# Fitting an antibody Fv to a Sphingomonas phasin domain-containing protein

Target, a phasin domain-containing protein from Sphingomonas: MTDDRNDMGRAAADAAQNATDRMRASGQHMLESGSTISTKILDQVESNTQEAFAAMRAAAQAKDLSQVMQIQSDYLRTQGQRSMEQAREIGQLIMQFGRASVSPGGGSDAA

Starting antibody Fv, heavy-chain and light-chain variable domains: VH: QVQLLESGAELARPGASVKLSCKASGYTFAIYDMQWVRQRPGQGLEWIGAIEPGDGGTRYSQKFKGKATLTADTSSSTASMQLSSLASEDSAVYYCARIESRHSYWGQGTSVTVSS VL: DIQMTQSPSSLSASLGGKVTITCKANQDINLLIAWYQHKPGKGPRLLIYYNNFLASGISSRFSGSGSGRDYSFSISNLEPEDAATYYCLQNRNDRITFGGGTKLEIK

Predicted structure:
């Protein structure tokens, strides 16, 4: 019984250390992937905002409703395509870092 | 990373036909129009036409109707242009391009030389 | 079809200078104009879209202006890398037309 306590104490300490190591590795990957994904999203939002503003200013210079509709139609068609590509870019980054989080530097212990 | 990789240089005789190809990567090929543009030596850029790869719809410059035929194969992400009844004035560099109002991506160009 | 008349056809300017290129359409193109740079051996590069908006990564030394049928494009603080041929492009009706081009030389 006394020897079982010492063995359980060491096993608990080893388990705690392994959990700490896994948390540190996962935390570092999470910070890196979160920063990369956040930066990409901000770049996409900034680009979309500038392009939306460009389309609105172009439409404001139009002579009539037909010309406004032509500029808005061009913007919406191309923005729909671009939004699908932007979503794929973010999804690819999420999958890439999700794979890394499952197998970080301590990934052999990740089970 | 959008890339458009064009086929190699062509040498042809007058009256022949050639088929140029453009392999697309880095984007969803079927949902964007593919444009074709040429530049004759010492001349400016000329629009030839465009294809919608998803449904095969095509548009041609009036000058190139009957000269150029555009096709697309979505399974290989490849757009193609056939030039028929070649003449010396068809000697040029031919580009495939994804030309949108706010973005553009271009192939490296394919040289076609027509000589007797 | 819409025709674009670009001028001048060639231009020579000094480093650090400024040049202006014009395009006139034969009908209103409603600010749906772009400006391209083309160097030998490379594909054309988009500089400006919707008349006066810079494409991603393009220097503010490039600028555009105009409306209706009459448009201008300018390069300030000319650098050696600016030696190229420049084109206006209209895409108002899904049928692209290029201007005739302007070859810029830096002396």
């Amino acid at each position: 019984m006394t020897d079982d306590r010492n063995d359980m104490g060491r096993a608990a300490a080893d388990a705690a250390q392994n959990a700490t190591d896994r948390m540190r590795a996962s935390g570092q990957h999470m910070l890196e992937s979160g920063s990369t994904i956040s930066t990409k999203i901000l770049d996409q939002v900034e680009s979309n905002t500038q392009e939306a503003f460009a389309a609105m200013r172009a439409a404001a210079q139009a002579k009539d409703l037909s010309q406004v509709m032509q500029i808005q139609s061009d913007y919406l068609r191309t923005q729909g395509q671009r939004s699908m590509e932007q979503a794929r870019e973010i999804g690819q980054l999420i999958m890439q870092f999700g794979r890394a989080s499952v197998s970080p530097g301590g990934g052999s212990d990740a089970a | 990373q959008v890339q458009l990789l064009e086929s190699g240089a062509e040498l042809a005789r007058p009256g022949a036909s050639v088929k140029l190809s453009c392999k697309a990567s880095g984007y969803t090929f079927a949902i964007y129009d593919m444009q074709w543009v040429r530049q004759r030596p010492g001349q400016g850029l000329e629009w030839i036409g465009a294809i919608e790869p998803g449904d095969g719809g095509t548009r041609y410059s009036q000058k190139f109707k009957g000269k150029a035929t555009l096709t697309a194969d979505t399974s290989s992400s490849t757009a193609s242009m056939q030039l028929s009844s070649l003449a010396s004035e068809d000697s040029a560099v031919y580009y495939c391009a994804r030309i949108e109002s706010r973005h553009s991506y271009w192939g490296q160009g394919t040289s076609v030389t027509v000589s007797s | 079809d819409i025709q674009m008349t670009q001028s001048p056809s060639s231009l020579s300017a000094s480093l650090g200078g400024k040049v202006t290129i014009t395009c006139k359409a034969n009908q209103d193109i409603n600010l749906l104009i772009a400006w391209y740079q083309h160097k030998p051996g490379k594909g054309p590069r988009l500089l400006i879209y919707y008349n006066n908006f810079l494409a991603s990564g393009i220097s503010s030394r490039f600028s555009g202006s105009g409306s209706g049928r009459d448009y201008s494009f300018s390069i300030s603080n000319l650098e050696p890398e600016d030696a190229a041929t420049y084109y206006c492009l209209q895409n108002r009706n899904d049928r692209i037309t290029f201007g005739g081009g302007t070859k810029l030389e830096i002396k």

Every structure and every outcome below was computed; none was measured in an assay.

## 1. Light-chain F53Y

The first variant changed Phe53, in the second light-chain CDR, to tyrosine (residues are counted sequentially along each chain). F53Y was predicted to be a setback, so the template kept its phenylalanine. The model could not place the antibody reliably on the target with either residue, so no contact can be blamed. The swap kept the aromatic ring and added a polar hydroxyl, which may have been unwelcome if this position favored a purely greasy surface.

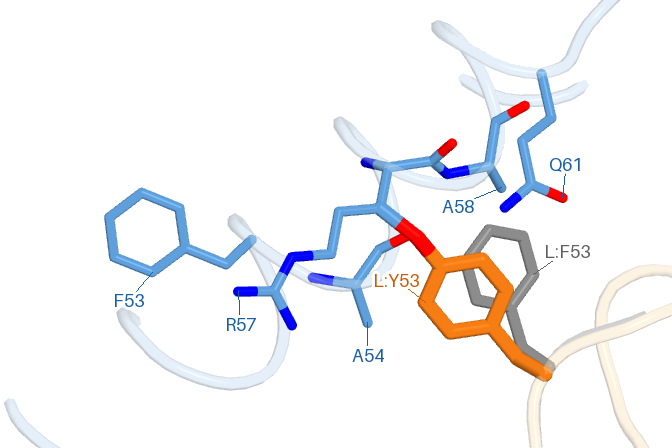
Light-chain F53Y, with the old side chain in gray, the new one in orange and target residues Phe53, Ala54, Arg57, Ala58 and Gln61 in blue; the old binder is laid onto the new pose. In every panel, a dashed line is a polar contact in that particular model; the description keeps to bonds found in a majority of the models.

## 2. Light-chain Y49L

Tyr49 is a light-chain framework residue, and this swap made it leucine. The complex between the target and the Y49L variant was predicted to bind less tightly than the template, which stayed as it was. Again, neither version had a dependable predicted pose. Leucine is still hydrophobic, but it lacks tyrosine's aromatic ring and hydroxyl. Losing one or both may explain the drop, though the model cannot say whether the effect was on the target or within the antibody.

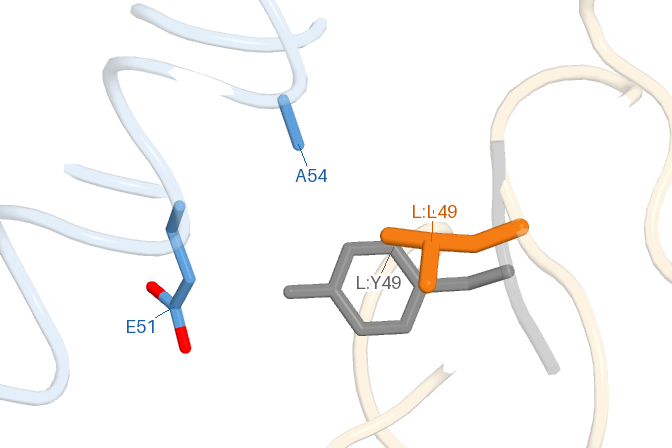
Light-chain Y49L, shown with target residues Glu51 and Ala54.

## 3. Heavy-chain Y32K + R102H

Two heavy-chain swaps came together here: Tyr32 in the first CDR became lysine, and Arg102 in the third CDR became histidine. The pair was predicted to underperform the template, and neither swap was kept. The first traded an aromatic side chain for a flexible, positively charged one. The second replaced a firmly charged arginine with histidine, which is mostly neutral at physiological pH. Either change could have hurt, but this variant cannot separate them, and the uncertain pose offers no contacts to help.

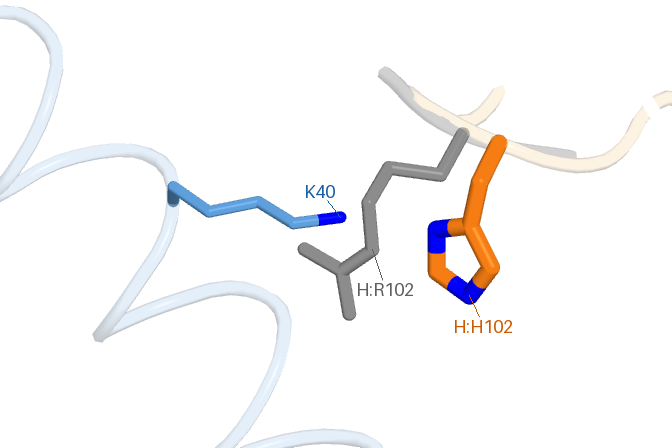
Heavy-chain R102H from the double variant, with target residue Lys40; the old binder is laid onto the new pose.

## 4. Light-chain D94W

Asp94, in the third light-chain CDR, was replaced by tryptophan. After D94W, the binder was predicted to show parity in affinity with the template, so aspartate stayed. That is a striking result for such a drastic swap, from a small negative side chain to a large aromatic one. The simplest inference is that neither the charge nor the bulk mattered much here, although without a reliable pose that remains a guess.

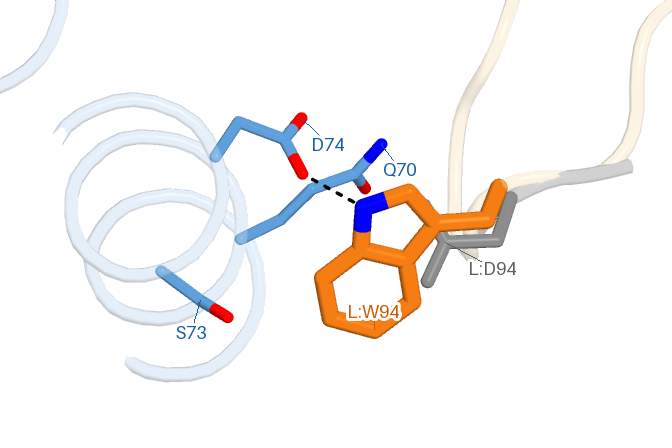
Light-chain D94W, shown with target residues Gln70, Ser73 and Asp74; the old binder is laid onto the new pose.

## 5. Light-chain N30T

Asn30 sits in the first light-chain CDR, and threonine took its place. Under N30T, binding to the target was predicted to be essentially unaffected, and the template kept asparagine. Both side chains are small, polar and uncharged, so a near-tie is chemically reasonable. No trustworthy contacts were available to show what either residue was doing.

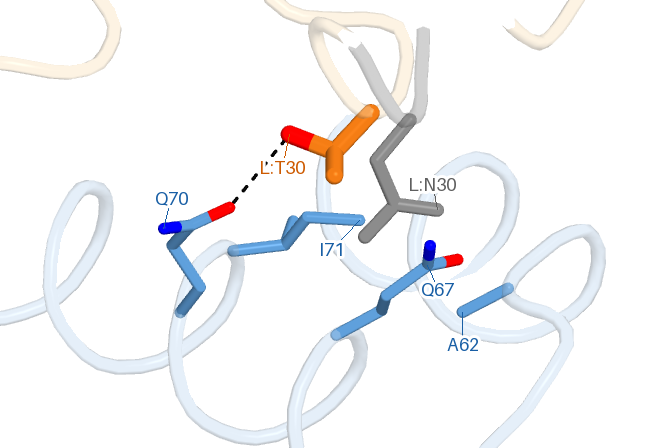
Light-chain N30T, shown with target residues Ala62, Gln67, Gln70 and Ile71.

## 6. Heavy-chain G26V

Gly26, in the first heavy-chain CDR, became valine. G26V was predicted to be a wash, and glycine stayed in the template. Valine adds a modest hydrophobic side chain where there had been none. The predicted pose was too uncertain to tie the result to a contact, but the added bulk apparently brought neither a useful new surface nor a serious clash.

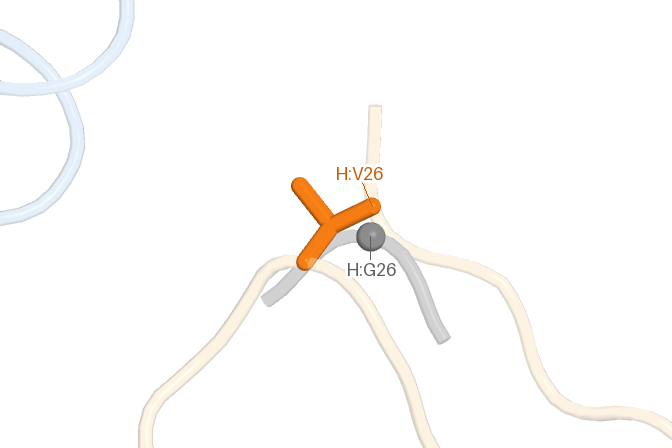
Heavy-chain G26V, with no target residue close enough to be drawn.

## 7. Heavy-chain R102K

This variant returned to Arg102 in the third heavy-chain CDR, this time changing it alone, to lysine. The complex with the R102K variant was predicted to bind less tightly than the template, so arginine stayed. Lysine keeps the positive charge, so charge alone does not seem to satisfy this position. Arginine's broader head group, which can make more hydrogen bonds, may be what counted, but the model showed no settled contacts to confirm it.

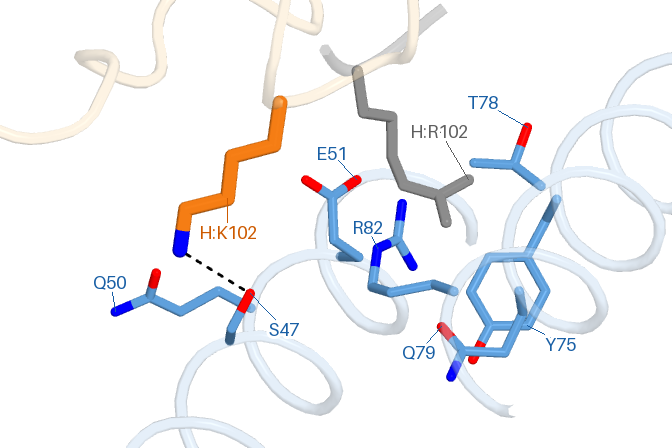
Heavy-chain R102K, shown with target residues Ser47, Gln50, Glu51, Tyr75, Thr78, Gln79 and Arg82.

## 8. Heavy-chain H103T

His103, the next residue along the same CDR, was changed to threonine. H103T was predicted to underperform the template, which kept its histidine. Threonine is smaller, and it can never carry the positive charge that histidine sometimes does. Either loss could account for the result; the pose was too unsure to choose between them.

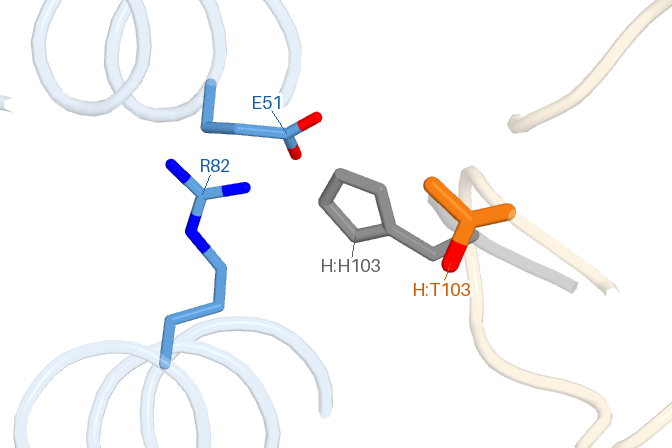
Heavy-chain H103T, shown with target residues Glu51 and Arg82.

## 9. Light-chain N30W

Asn30 in the first light-chain CDR was tested again, now as tryptophan. After N30W, the binder was predicted to show a loss in affinity relative to the template, and asparagine remained. Threonine, another small polar residue, had roughly matched asparagine here. The contrast suggests that tryptophan's size or greasiness was the problem, although no dependable contact backs that up.

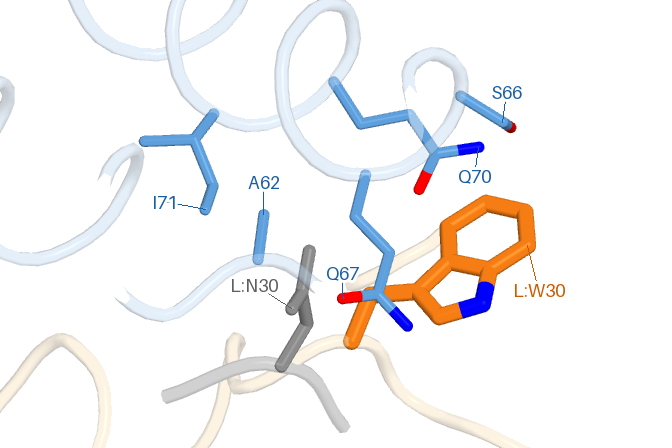
Light-chain N30W, shown with target residues Ala62, Ser66, Gln67, Gln70 and Ile71.

## 10. Heavy-chain H103R

This swap put arginine at heavy-chain position 103, where threonine had been tried before. Under H103R, binding to the target was predicted to be better, and the variant became the new template. The model now gave a confident pose, in which Arg103 formed a salt bridge with the target's Glu51. It also packed against the target's Arg82, a less comfortable neighbor because both are positive. The likely reason for the gain is the full positive charge facing Glu51, which outweighed that repulsion.

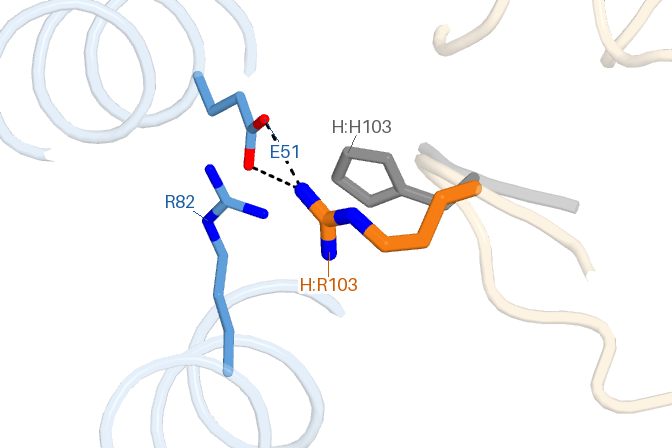
Heavy-chain H103R, shown with target residues Glu51 and Arg82.

## 11. Light-chain N52E

Asn52, in the second light-chain CDR, became glutamate. N52E was predicted to be an improvement, and it was carried forward. The asparagine had made no lasting contact with the target, whereas the new glutamate hydrogen-bonded to the target's Gln61. The longer side chain probably helped it reach that partner.

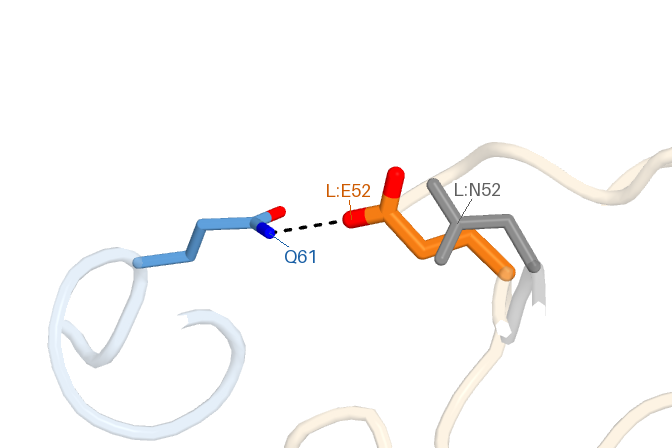
Light-chain N52E, shown with target residue Gln61.

## 12. Heavy-chain I31F

Ile31, in the first heavy-chain CDR, was changed to phenylalanine. The complex with the I31F variant was predicted to bind far less tightly than the template, so isoleucine stayed. In the template, the backbone at Ile31 hydrogen-bonded to the target's Gln81. With phenylalanine, the model no longer settled on a reliable pose. The larger ring may have been hard to fit into this arrangement.

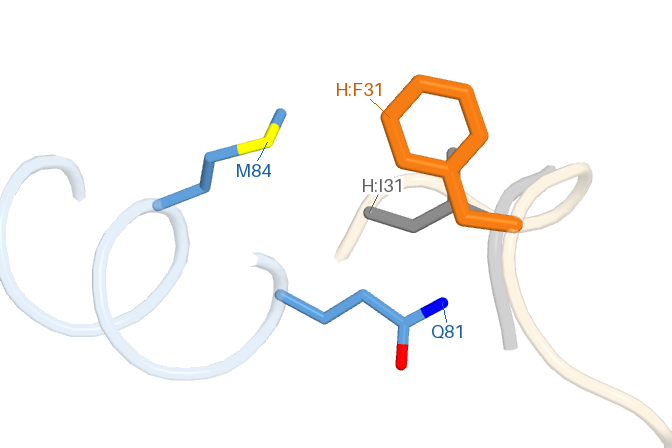
Heavy-chain I31F, shown with target residues Gln81 and Met84.

## 13. Light-chain R95L

Arg95, in the third light-chain CDR, was replaced by leucine. R95L was predicted to outperform the template, and leucine was kept. The swap removed a positive charge and left a hydrophobic side chain, yet neither residue held a steady contact with the target. The contacts therefore do not explain the gain.

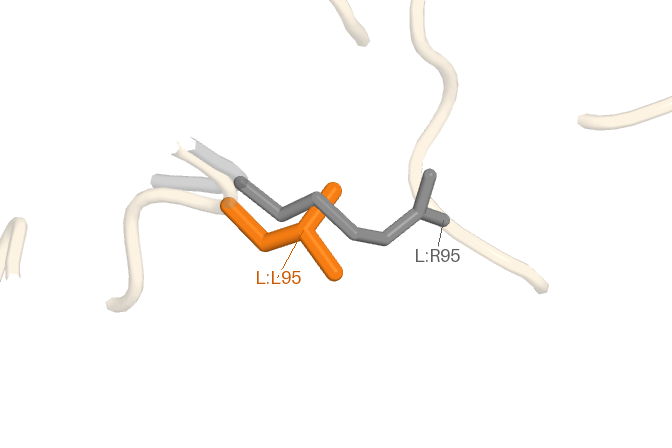
Light-chain R95L, with no target residue close enough to be drawn.

## 14. Heavy-chain I31F + light-chain I29D

Phenylalanine came back at heavy-chain position 31, now paired with an aspartate in place of Ile29 in the first light-chain CDR. After I31F + I29D, the binder was predicted to show a gain in affinity over the template, and both swaps were kept.

The predicted pose shifted. Ile31 had packed against the target's Met84 and hydrogen-bonded through its backbone to Gln81; Phe31 packed against Met84 and Glu85 instead. Light-chain Asp29 made only glancing contact with the target's Ser66, where Ile29 had made no steady contact. Elsewhere, heavy-chain Thr28 gained hydrogen bonds to Glu85 and Arg88, while Tyr32 lost its hydrogen bonds to Gln81 and Glu85, and Arg98 lost a salt bridge with Glu85.

The aromatic ring may suit this new pose better than the old one. Still, the earlier I31F test used a template without Leu95, so the reversal cannot be credited to Asp29 alone.

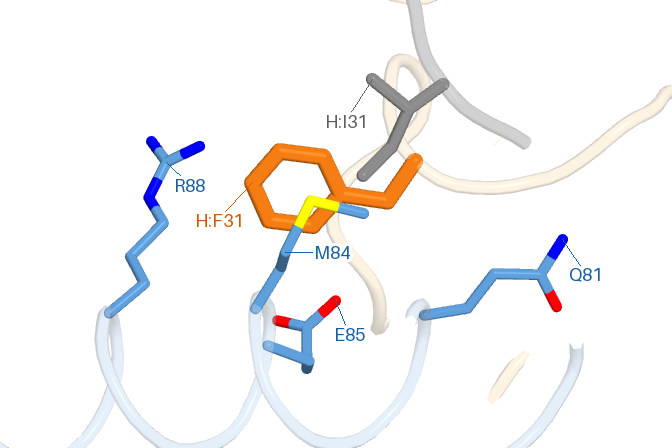
Heavy-chain I31F from the double variant, shown with target residues Gln81, Met84, Glu85 and Arg88.

## 15. Heavy-chain F29L + R59Q + light-chain N91K

Three swaps arrived together: Phe29 to leucine in the first heavy-chain CDR, Arg59 to glutamine in the second, and Asn91 to lysine in the third light-chain CDR. Under this set, binding to the target was predicted to be better, and all three were carried forward.

Position 29 made no steady target contact before or after. Arg59 had sat near the target's Arg77, and the neutral glutamine removed that clash of like charges, a plausible source of some of the gain. Asn91 had hydrogen-bonded to the target's Gln70; Lys91 did so through its backbone. Nearby, light-chain Arg92 lost its hydrogen bond to Gln70, while the backbone of Leu31 gained one to Gln67. Heavy-chain Phe31 now also packed against Arg88, and Tyr32 against Glu85. No single swap can claim the result.

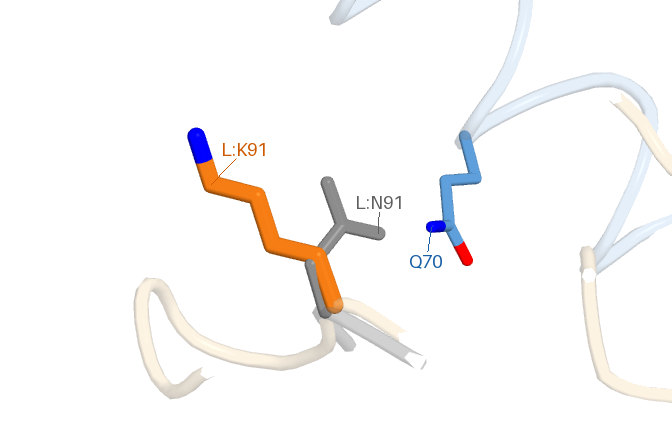
Light-chain N91K from the triple variant, shown with target residue Gln70.

## The final design

The overall best was this last variant, predicted to bind far better than the starting antibody, with a confident modelled interface.

Final antibody Fv, heavy-chain and light-chain variable domains: VH: QVQLLESGAELARPGASVKLSCKASGYTLAFYDMQWVRQRPGQGLEWIGAIEPGDGGTQYSQKFKGKATLTADTSSSTASMQLSSLASEDSAVYYCARIESRRSYWGQGTSVTVSS VL: DIQMTQSPSSLSASLGGKVTITCKANQDDNLLIAWYQHKPGKGPRLLIYYNEFLASGISSRFSGSGSGRDYSFSISNLEPEDAATYYCLQKRNDLITFGGGTKLEIK

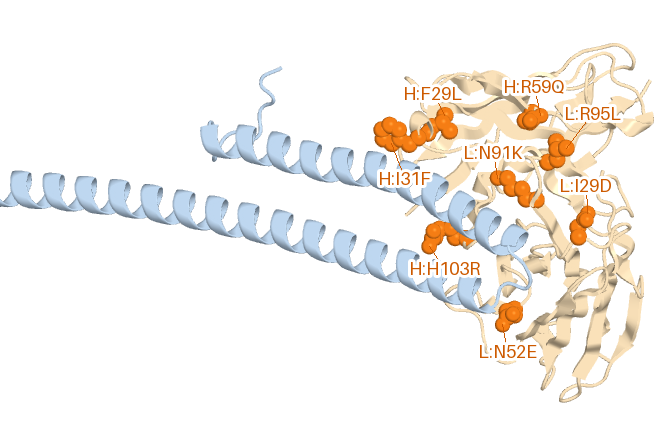
The whole final complex, with the target in pale blue, the binder in pale orange, and side chains that differ from the start as orange spheres.

## What this target wants from a binder

The predictions favor matching charges across a helical surface. In the heavy chain, Arg102 and Arg103 both form salt bridges with the target's Glu51. Position 102 favors arginine specifically, since lysine fell short; position 103 favors arginine over histidine, and histidine over threonine. Asp33 and Glu52 pair with the target's Arg77, so acidic side chains suit that spot, and a positive one nearby, as at position 59, is probably best avoided.

The first heavy-chain CDR covers Gln81, Met84, Glu85 and Arg88 with Thr28, Phe31 and Tyr32. An aromatic residue at 31 appears to depend on its setting: it was predicted to be very costly in one template and part of a gain in another.

In the light chain, Leu32, Tyr50 and Phe53 supply hydrophobic and aromatic packing around Ala58, Gln61, Gln67, Gln70 and Ile71. Phenylalanine is favored over tyrosine at 53. Position 30, near Asp64 and Gln67, favors a small polar residue over tryptophan. Glutamate at 52 was predicted to help when introduced, though its hydrogen bond to Gln61 is absent from the final interface. Leucine at 95 also helped, for reasons the contacts leave open.